Scientist: The site on this bacterial transferase hexapeptide domain protein mixes a strand and polar loops with scattered hydrophobic side chains. How does a helical minibinder cover the greasy parts while satisfying the backbone and charges between them?

The target is: MGSIIKYKGKVPQVGKRVFIAEGACLVGDVSIGDDSSVFYNAVLRADLAEIKIGKRTNIQDNVSVHVSTGVGVNIGDEVTVGHGAVLHGCTIEDNVLVGMGAIIMDGALIMKNCIVGAGALVTAGKNFPENSLIVGSPAHIARTLTADEIKNVKIGVEHYLDAKDELLKDV

The starting binder is: MRERIERALAEVFERALRAASEDAFYRLYSDAYDELFQAARREGASYAELREVSRMIQDRAYRVRDEFRRELARRRGQ

Colleague: Its second helix runs from the target's strand around I141 to the loop around N127, while its third faces E93, M111, P129 and T144. The binder ends at 78, so higher numbers always belong to the target. All structures and binding outcomes here are computed, not measured. Each mutant is built on and compared with the reference, the best design so far.

Scientist: Does the mutant with D34S, E43A and R63A enhance binding?

Colleague: No, predicted binding is about the same. D34 rests against the target's K126 and hydrogen-bonds to the N127 backbone, whereas serine only grazes K126. Positions 43 and 63 stay off the interface. The aspartate seems dispensable, but the starting design remains the reference.

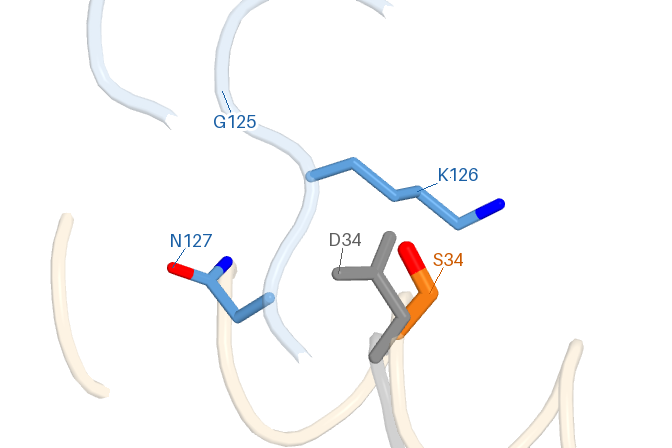
D34S beside the target's G125, K126 and N127, with the old side chain gray, the new one orange and target residues blue. Throughout, dashed lines are the polar contacts of just the one model drawn; some don't hold up in repeat predictions, and the text doesn't count them.

Scientist: Can I order Y47R without worrying about losing binding?

Colleague: Yes, predicted binding holds steady. Y47, on the third helix, hydrogen-bonds to the target's E93. Arginine could in principle pair with that acid, but it finds no lasting partner. The tyrosine's bond appears to contribute little, and the reference is unchanged.

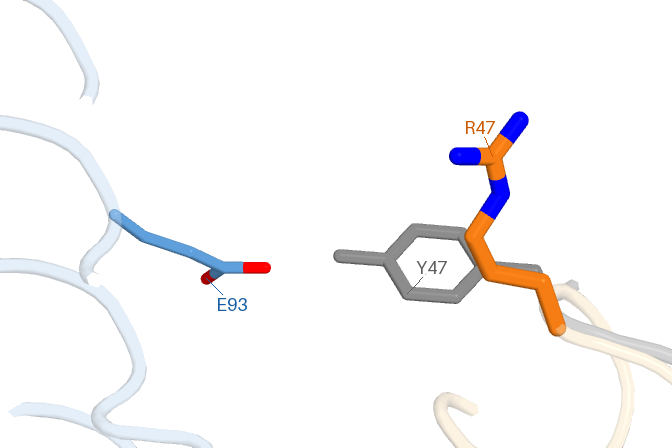
Y47R near the target's E93.

Scientist: Is binding enhanced by S30A, Q38L, Q58E and Y62H together?

Colleague: No, it is predicted to fall sharply, with no reliable docked arrangement. In the reference, S30, Q38 and Q58 hydrogen-bond to the target's backbone at I141, G125 and E130, and Y62 leans on T144. Alanine and leucine side chains cannot hydrogen-bond, and glutamate brings negative charge near E130. Any of these could contribute.

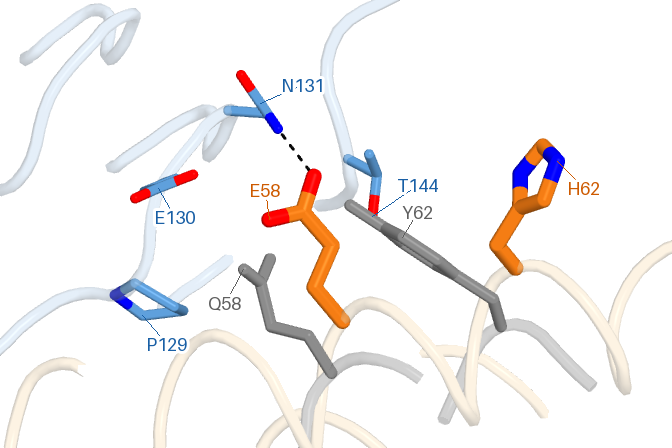
Q58E and Y62H with the target's P129, E130, N131 and T144.

Scientist: Would the binder bind better or worse after E14A?

Colleague: Neither, it is expected to be similar. Position 14 lies on the first helix, away from the target. Elsewhere, S30 gains contact with the target's H140 and R51 loses its salt bridge to E93, with little net effect. We keep the reference.

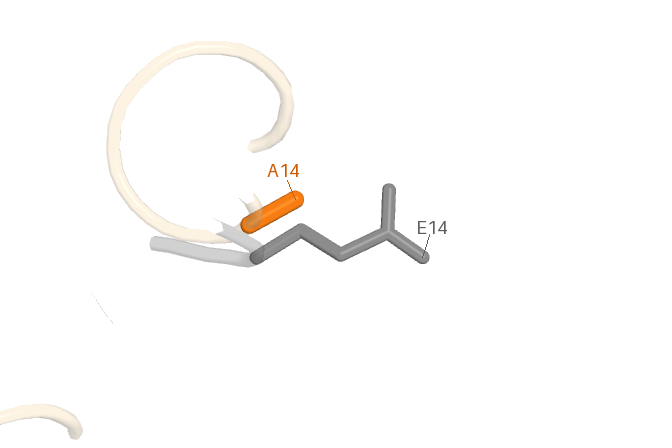
E14A, with no target residue close enough to draw.

Scientist: Is Y26L bad news for binding?

Colleague: Yes, the prediction is far worse, and the binder has no convincing placement. Y26, on the second helix, lies against A142 and R143 on the target's strand. Leucine is hydrophobic too, but lacks the ring's reach and flat face. This substitution comes alone, so the loss traces to position 26.

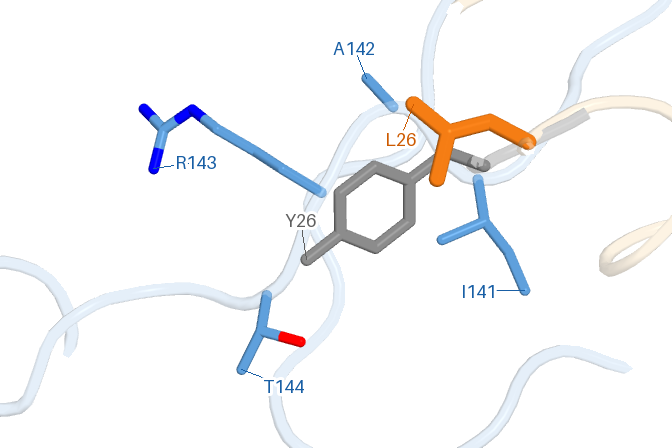
Y26L beside the target's I141, A142, R143 and T144.

Scientist: Does R51K make the binder stick better?

Colleague: Yes, it improves predicted binding. Lysine keeps the salt bridge from the third helix to the target's E93 and also touches M111. Its flexible hydrocarbon stem may settle against the methionine while its charged tip serves the acid. This mutant becomes the reference.

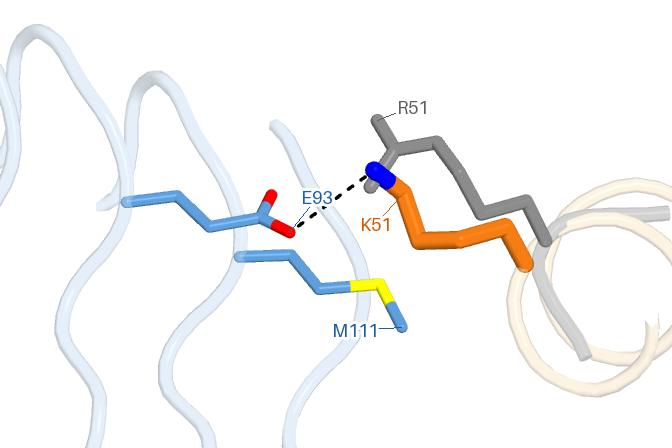
R51K with the target's E93 and M111.

Scientist: Does combining D34S, E35D and F37M enhance binding?

Colleague: Yes, the modelled binding improves, and all three carry forward. In the reference, D34 only contacts the target's K126. S34 nestles against N127, with hydrogen bonds involving both partners' backbones. M37 keeps phenylalanine's contact with N127 but gives up M111, as does K51, and position 35 touches nothing. Smaller side chains may let the helix approach this loop more closely. D34S brought no gain in its earlier combination, though, so serine cannot take sole credit.

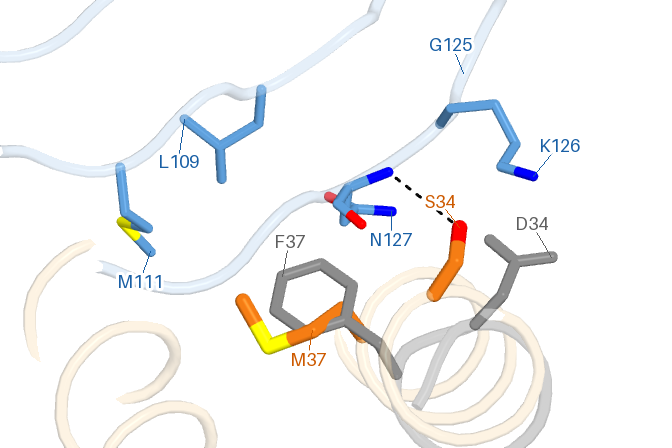
F37M and D34S with the target's L109, M111, G125, K126 and N127.

Scientist: Can I order F13L, F25W, A39I and K51R without losing binding?

Colleague: Yes, binding is predicted to improve, making this the reference. Positions 13, 25 and 39 are off the interface. The restored R51 still pairs with the target's E93, despite lying near the positive K112. Meanwhile, the binder's D31 gains a salt bridge to K126, and S54 meets M111. The remote substitutions may adjust how the helices sit, but none is isolated. Since lysine was favored earlier, this does not establish arginine as the better residue.

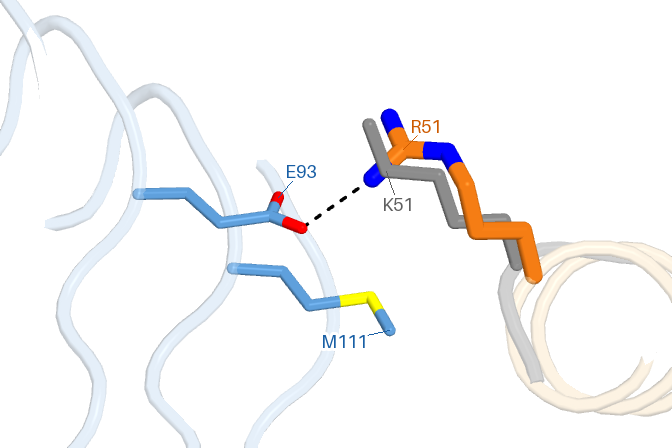
K51R beside the target's E93 and M111.

Scientist: Is binding enhanced by R41Q?

Colleague: No, it is essentially unaltered in the prediction. R41, on the second helix, hydrogen-bonds to the target's N127 and the G107 backbone. The shorter glutamine keeps only N127, while S34 loses a backbone hydrogen bond and S54 leaves M111. A neutral polar group seems sufficient here, though the reference retains arginine.

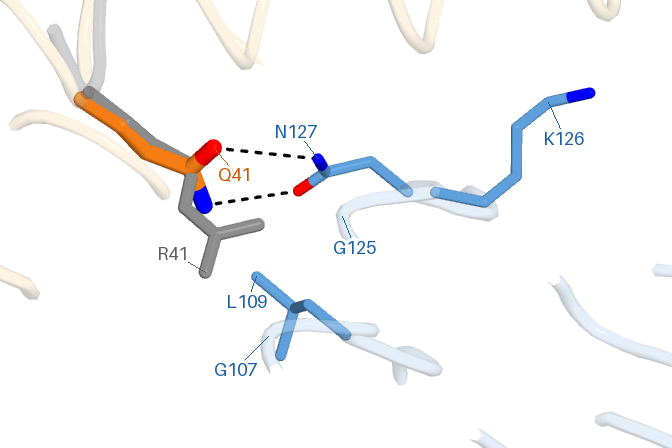
R41Q with the target's G107, L109, G125, K126 and N127.

Scientist: Would binding be better or worse after S30L, Y33L and Q58E?

Colleague: Much worse, by prediction, with no dependable pose. The reference's S30 sits against the target's H140 and I141 and bonds to the I141 backbone. Y33 spans N127, F128 and P129, and Q58 touches P129. Leucine may crowd the first spot and underfill the second, while glutamate adds charge near E130. These effects cannot be separated.

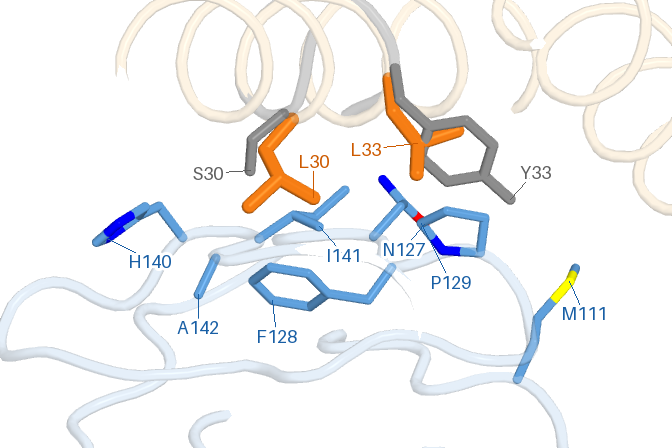
Y33L and S30L, overlaid on the earlier design's pose, with the target's N127, F128, P129, H140 and I141.

Scientist: Is S54F bad news for binding?

Colleague: Yes, predicted binding drops steeply. S54, on the third helix, touches the target's M111, and phenylalanine reaches P129 and E130 as well. But Q58 loses P129, and Y62 swaps its close fit against T144 for a hydrogen bond. The ring probably wedges the helix out of position, so touching more of the target need not mean fitting it better.

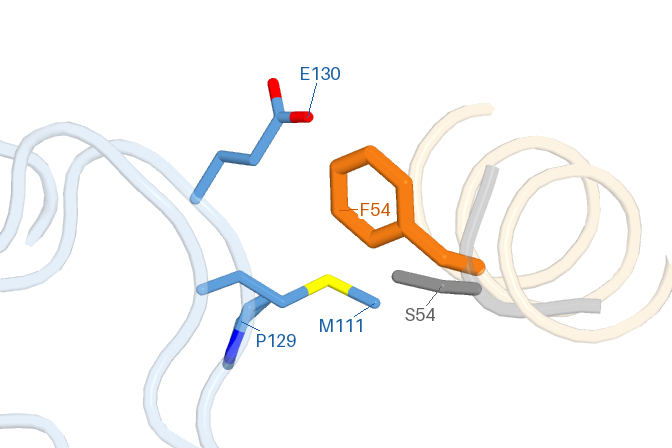
S54F with the target's M111, P129 and E130.

Scientist: Do R27Q, S30K, R41M and Y62I make the binder stick better?

Colleague: No, they make predicted binding far worse, leaving its placement unresolved. They alter the residues that meet the target's H140, I141, N127 and T144, respectively. Lysine is long for the serine's close approach to the strand, and methionine lacks the hydrogen-bond donors that arginine and glutamine offer at 41. Either is a plausible cause, as are the other changes.

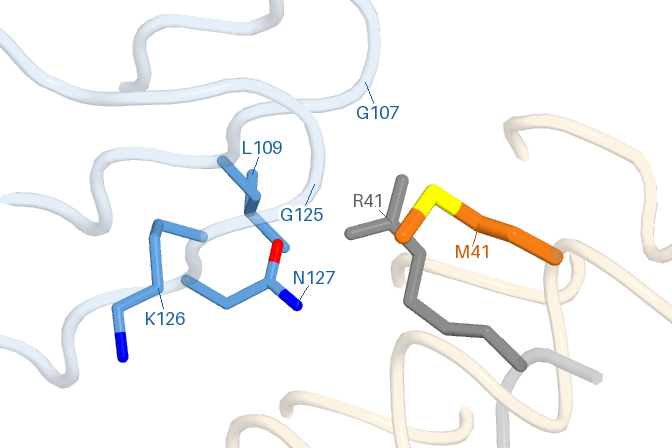
R41M beside the target's G107, L109, G125, K126 and N127.

Scientist: Does the mutant with S30V, M37Q and S54L enhance binding?

Colleague: No, the computed result is much poorer, and no bound arrangement is trustworthy. Valine removes the hydroxyl facing the target's I141 backbone, glutamine makes the contact with N127 more polar, and leucine adds bulk by M111. That last change echoes S54F and may also crowd the interface, although it is not isolated.

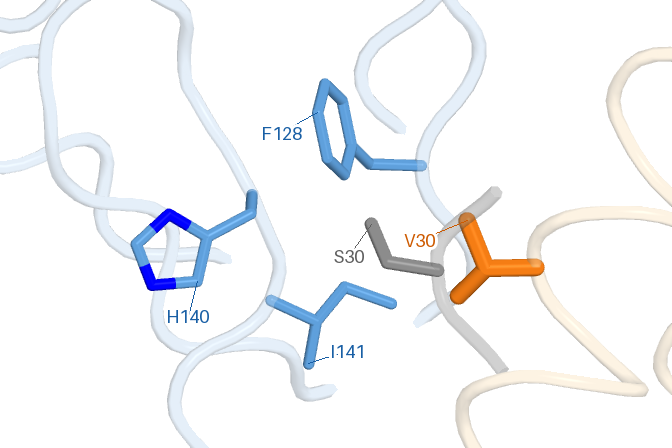
S30V with the target's F128, H140 and I141.

Scientist: Can I order Y33H, Q38M and R65L without losing binding?

Colleague: No, binding is expected to drop. H33 preserves tyrosine's contacts with the target's N127, F128 and P129, and adds a bond to the N127 backbone. M38 touches G125 but loses glutamine's hydrogen bond, while L65 loses arginine's bond to T144, which Y62 also leaves. The losses at both ends of the interface may outweigh anything histidine offers.

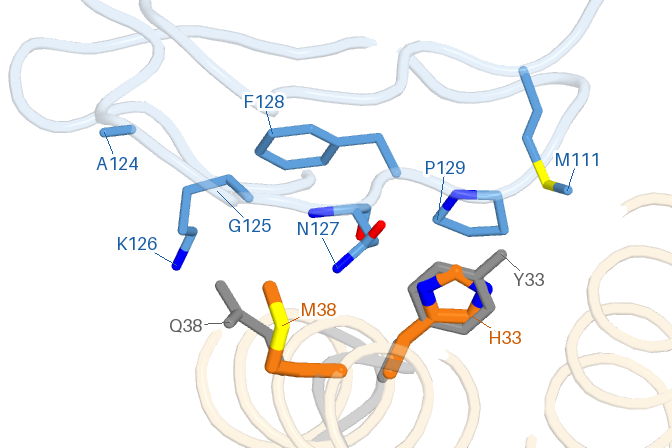
Y33H and Q38M with the target's G125, K126, N127, F128 and P129.

Scientist: Is binding enhanced by Y26Q, Y29F and D31W?

Colleague: No, it is greatly diminished in the model. Y26 covers the target's I141, A142 and R143, whereas glutamine reaches only A142. F29 preserves tyrosine's contact with I141, but W31 forfeits the salt bridge to K126, and Y62 slips off T144. Given Y26L, I suspect the missing ring at 26, though the lost charge pair may matter too.

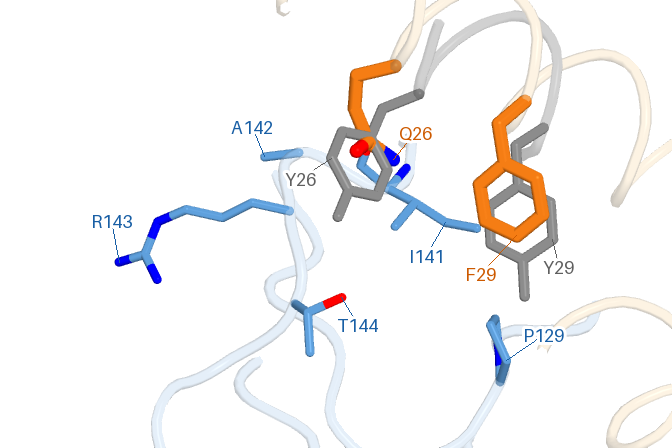
Y26Q and Y29F with the target's P129, I141, A142, R143 and T144.

Scientist: Would the binder do better or worse with S34L, M37L, Q38N and R51N?

Colleague: Far worse, the prediction says, without a credible docking. Leucines replace the serine and methionine fitted against the target's N127, where their branching may be awkward. Asparagine could be too short to reach the G125 backbone from 38, and cannot form a salt bridge to E93 from 51. No single cause stands out.

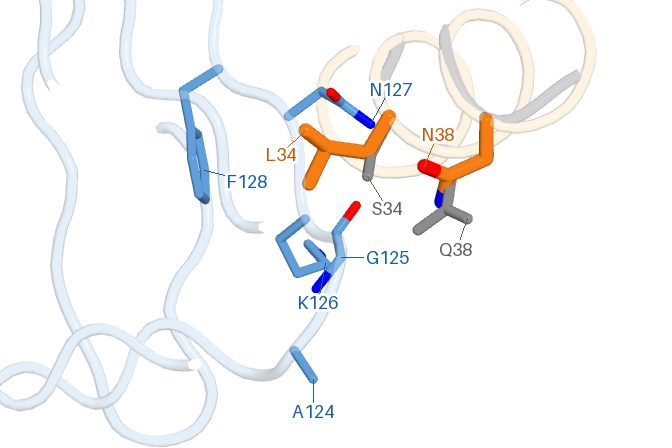
S34L and Q38N, overlaid on the earlier design's pose, with the target's G125, K126 and N127.

Scientist: Are Y26L, S30P, D31R and Q38I bad news for binding?

Colleague: Yes, very bad news in the prediction, which cannot place the binder reliably. Y26L alone was already damaging. In addition, proline can distort the helix facing the target's I141, arginine puts like charge opposite K126, and isoleucine has no side-chain donor for the G125 backbone.

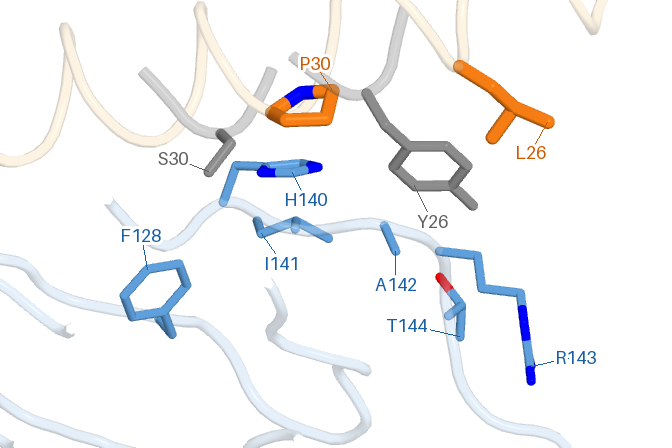
S30P and Y26L with the target's H140, I141, A142 and R143.

Scientist: Do S30V, Q38R, Y47F and Q58R make it stick better?

Colleague: No, predicted binding is far weaker, and the pose is uncertain. Valine gives up the hydroxyl toward the target's I141, and phenylalanine the one toward E93. Arginines bring length and charge where glutamines meet G125 and P129. Since Y47R shed the E93 bond harmlessly, the other substitutions seem likelier causes.

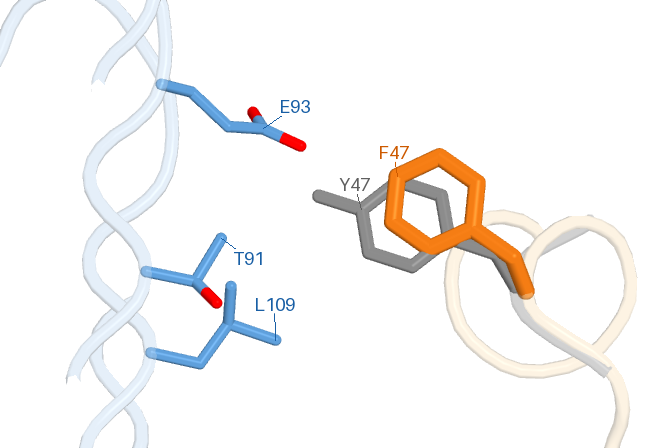
Y47F, overlaid on the earlier design's pose, with the target's T91, E93 and L109.

Scientist: Which design comes out best overall?

Colleague: The one carrying F13L, F25W, D34S, E35D, F37M and A39I, with position 51 back to arginine. Its modelled interface is confident, and it is predicted to bind far better than the start.

Its sequence is: MRERIERALAEVLERALRAASEDAWYRLYSDAYSDLMQIARREGASYAELREVSRMIQDRAYRVRDEFRRELARRRGQ

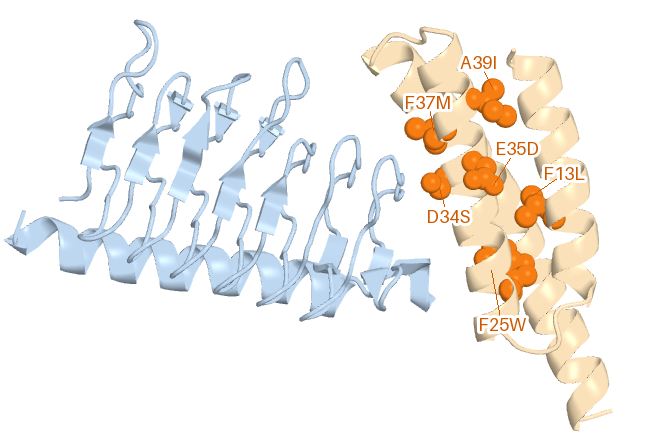
The final complex, with the target pale blue, the binder pale orange and side chains that differ from the start shown as orange spheres.

Scientist: What does this target want from a binder?

Colleague: The predictions favor large rings where the surface is broad and small residues where the helices come close. The clearest evidence supports the binder's Y26 over the target's strand and a small side chain at 54 beside M111. Keeping S30 against the I141 backbone also looks wise: every mutant replacing it fares far worse, although each has other substitutions.

Along the target's loop, the favored design has an aromatic at 33, serine at 34, methionine at 37, glutamine at 38 and an acid at 31 for K126, all supported only in combinations. Position 41 accepts arginine or glutamine. On the third helix, lysine or arginine at 51 pairs with E93, while Q58, Y62 and R65 hold P129 and T144. Position 47 looks more forgiving.

The predictions argue against losing the ring at 26, adding bulk at 54, or trading side chains that hydrogen-bond to the target's backbone for greasy ones.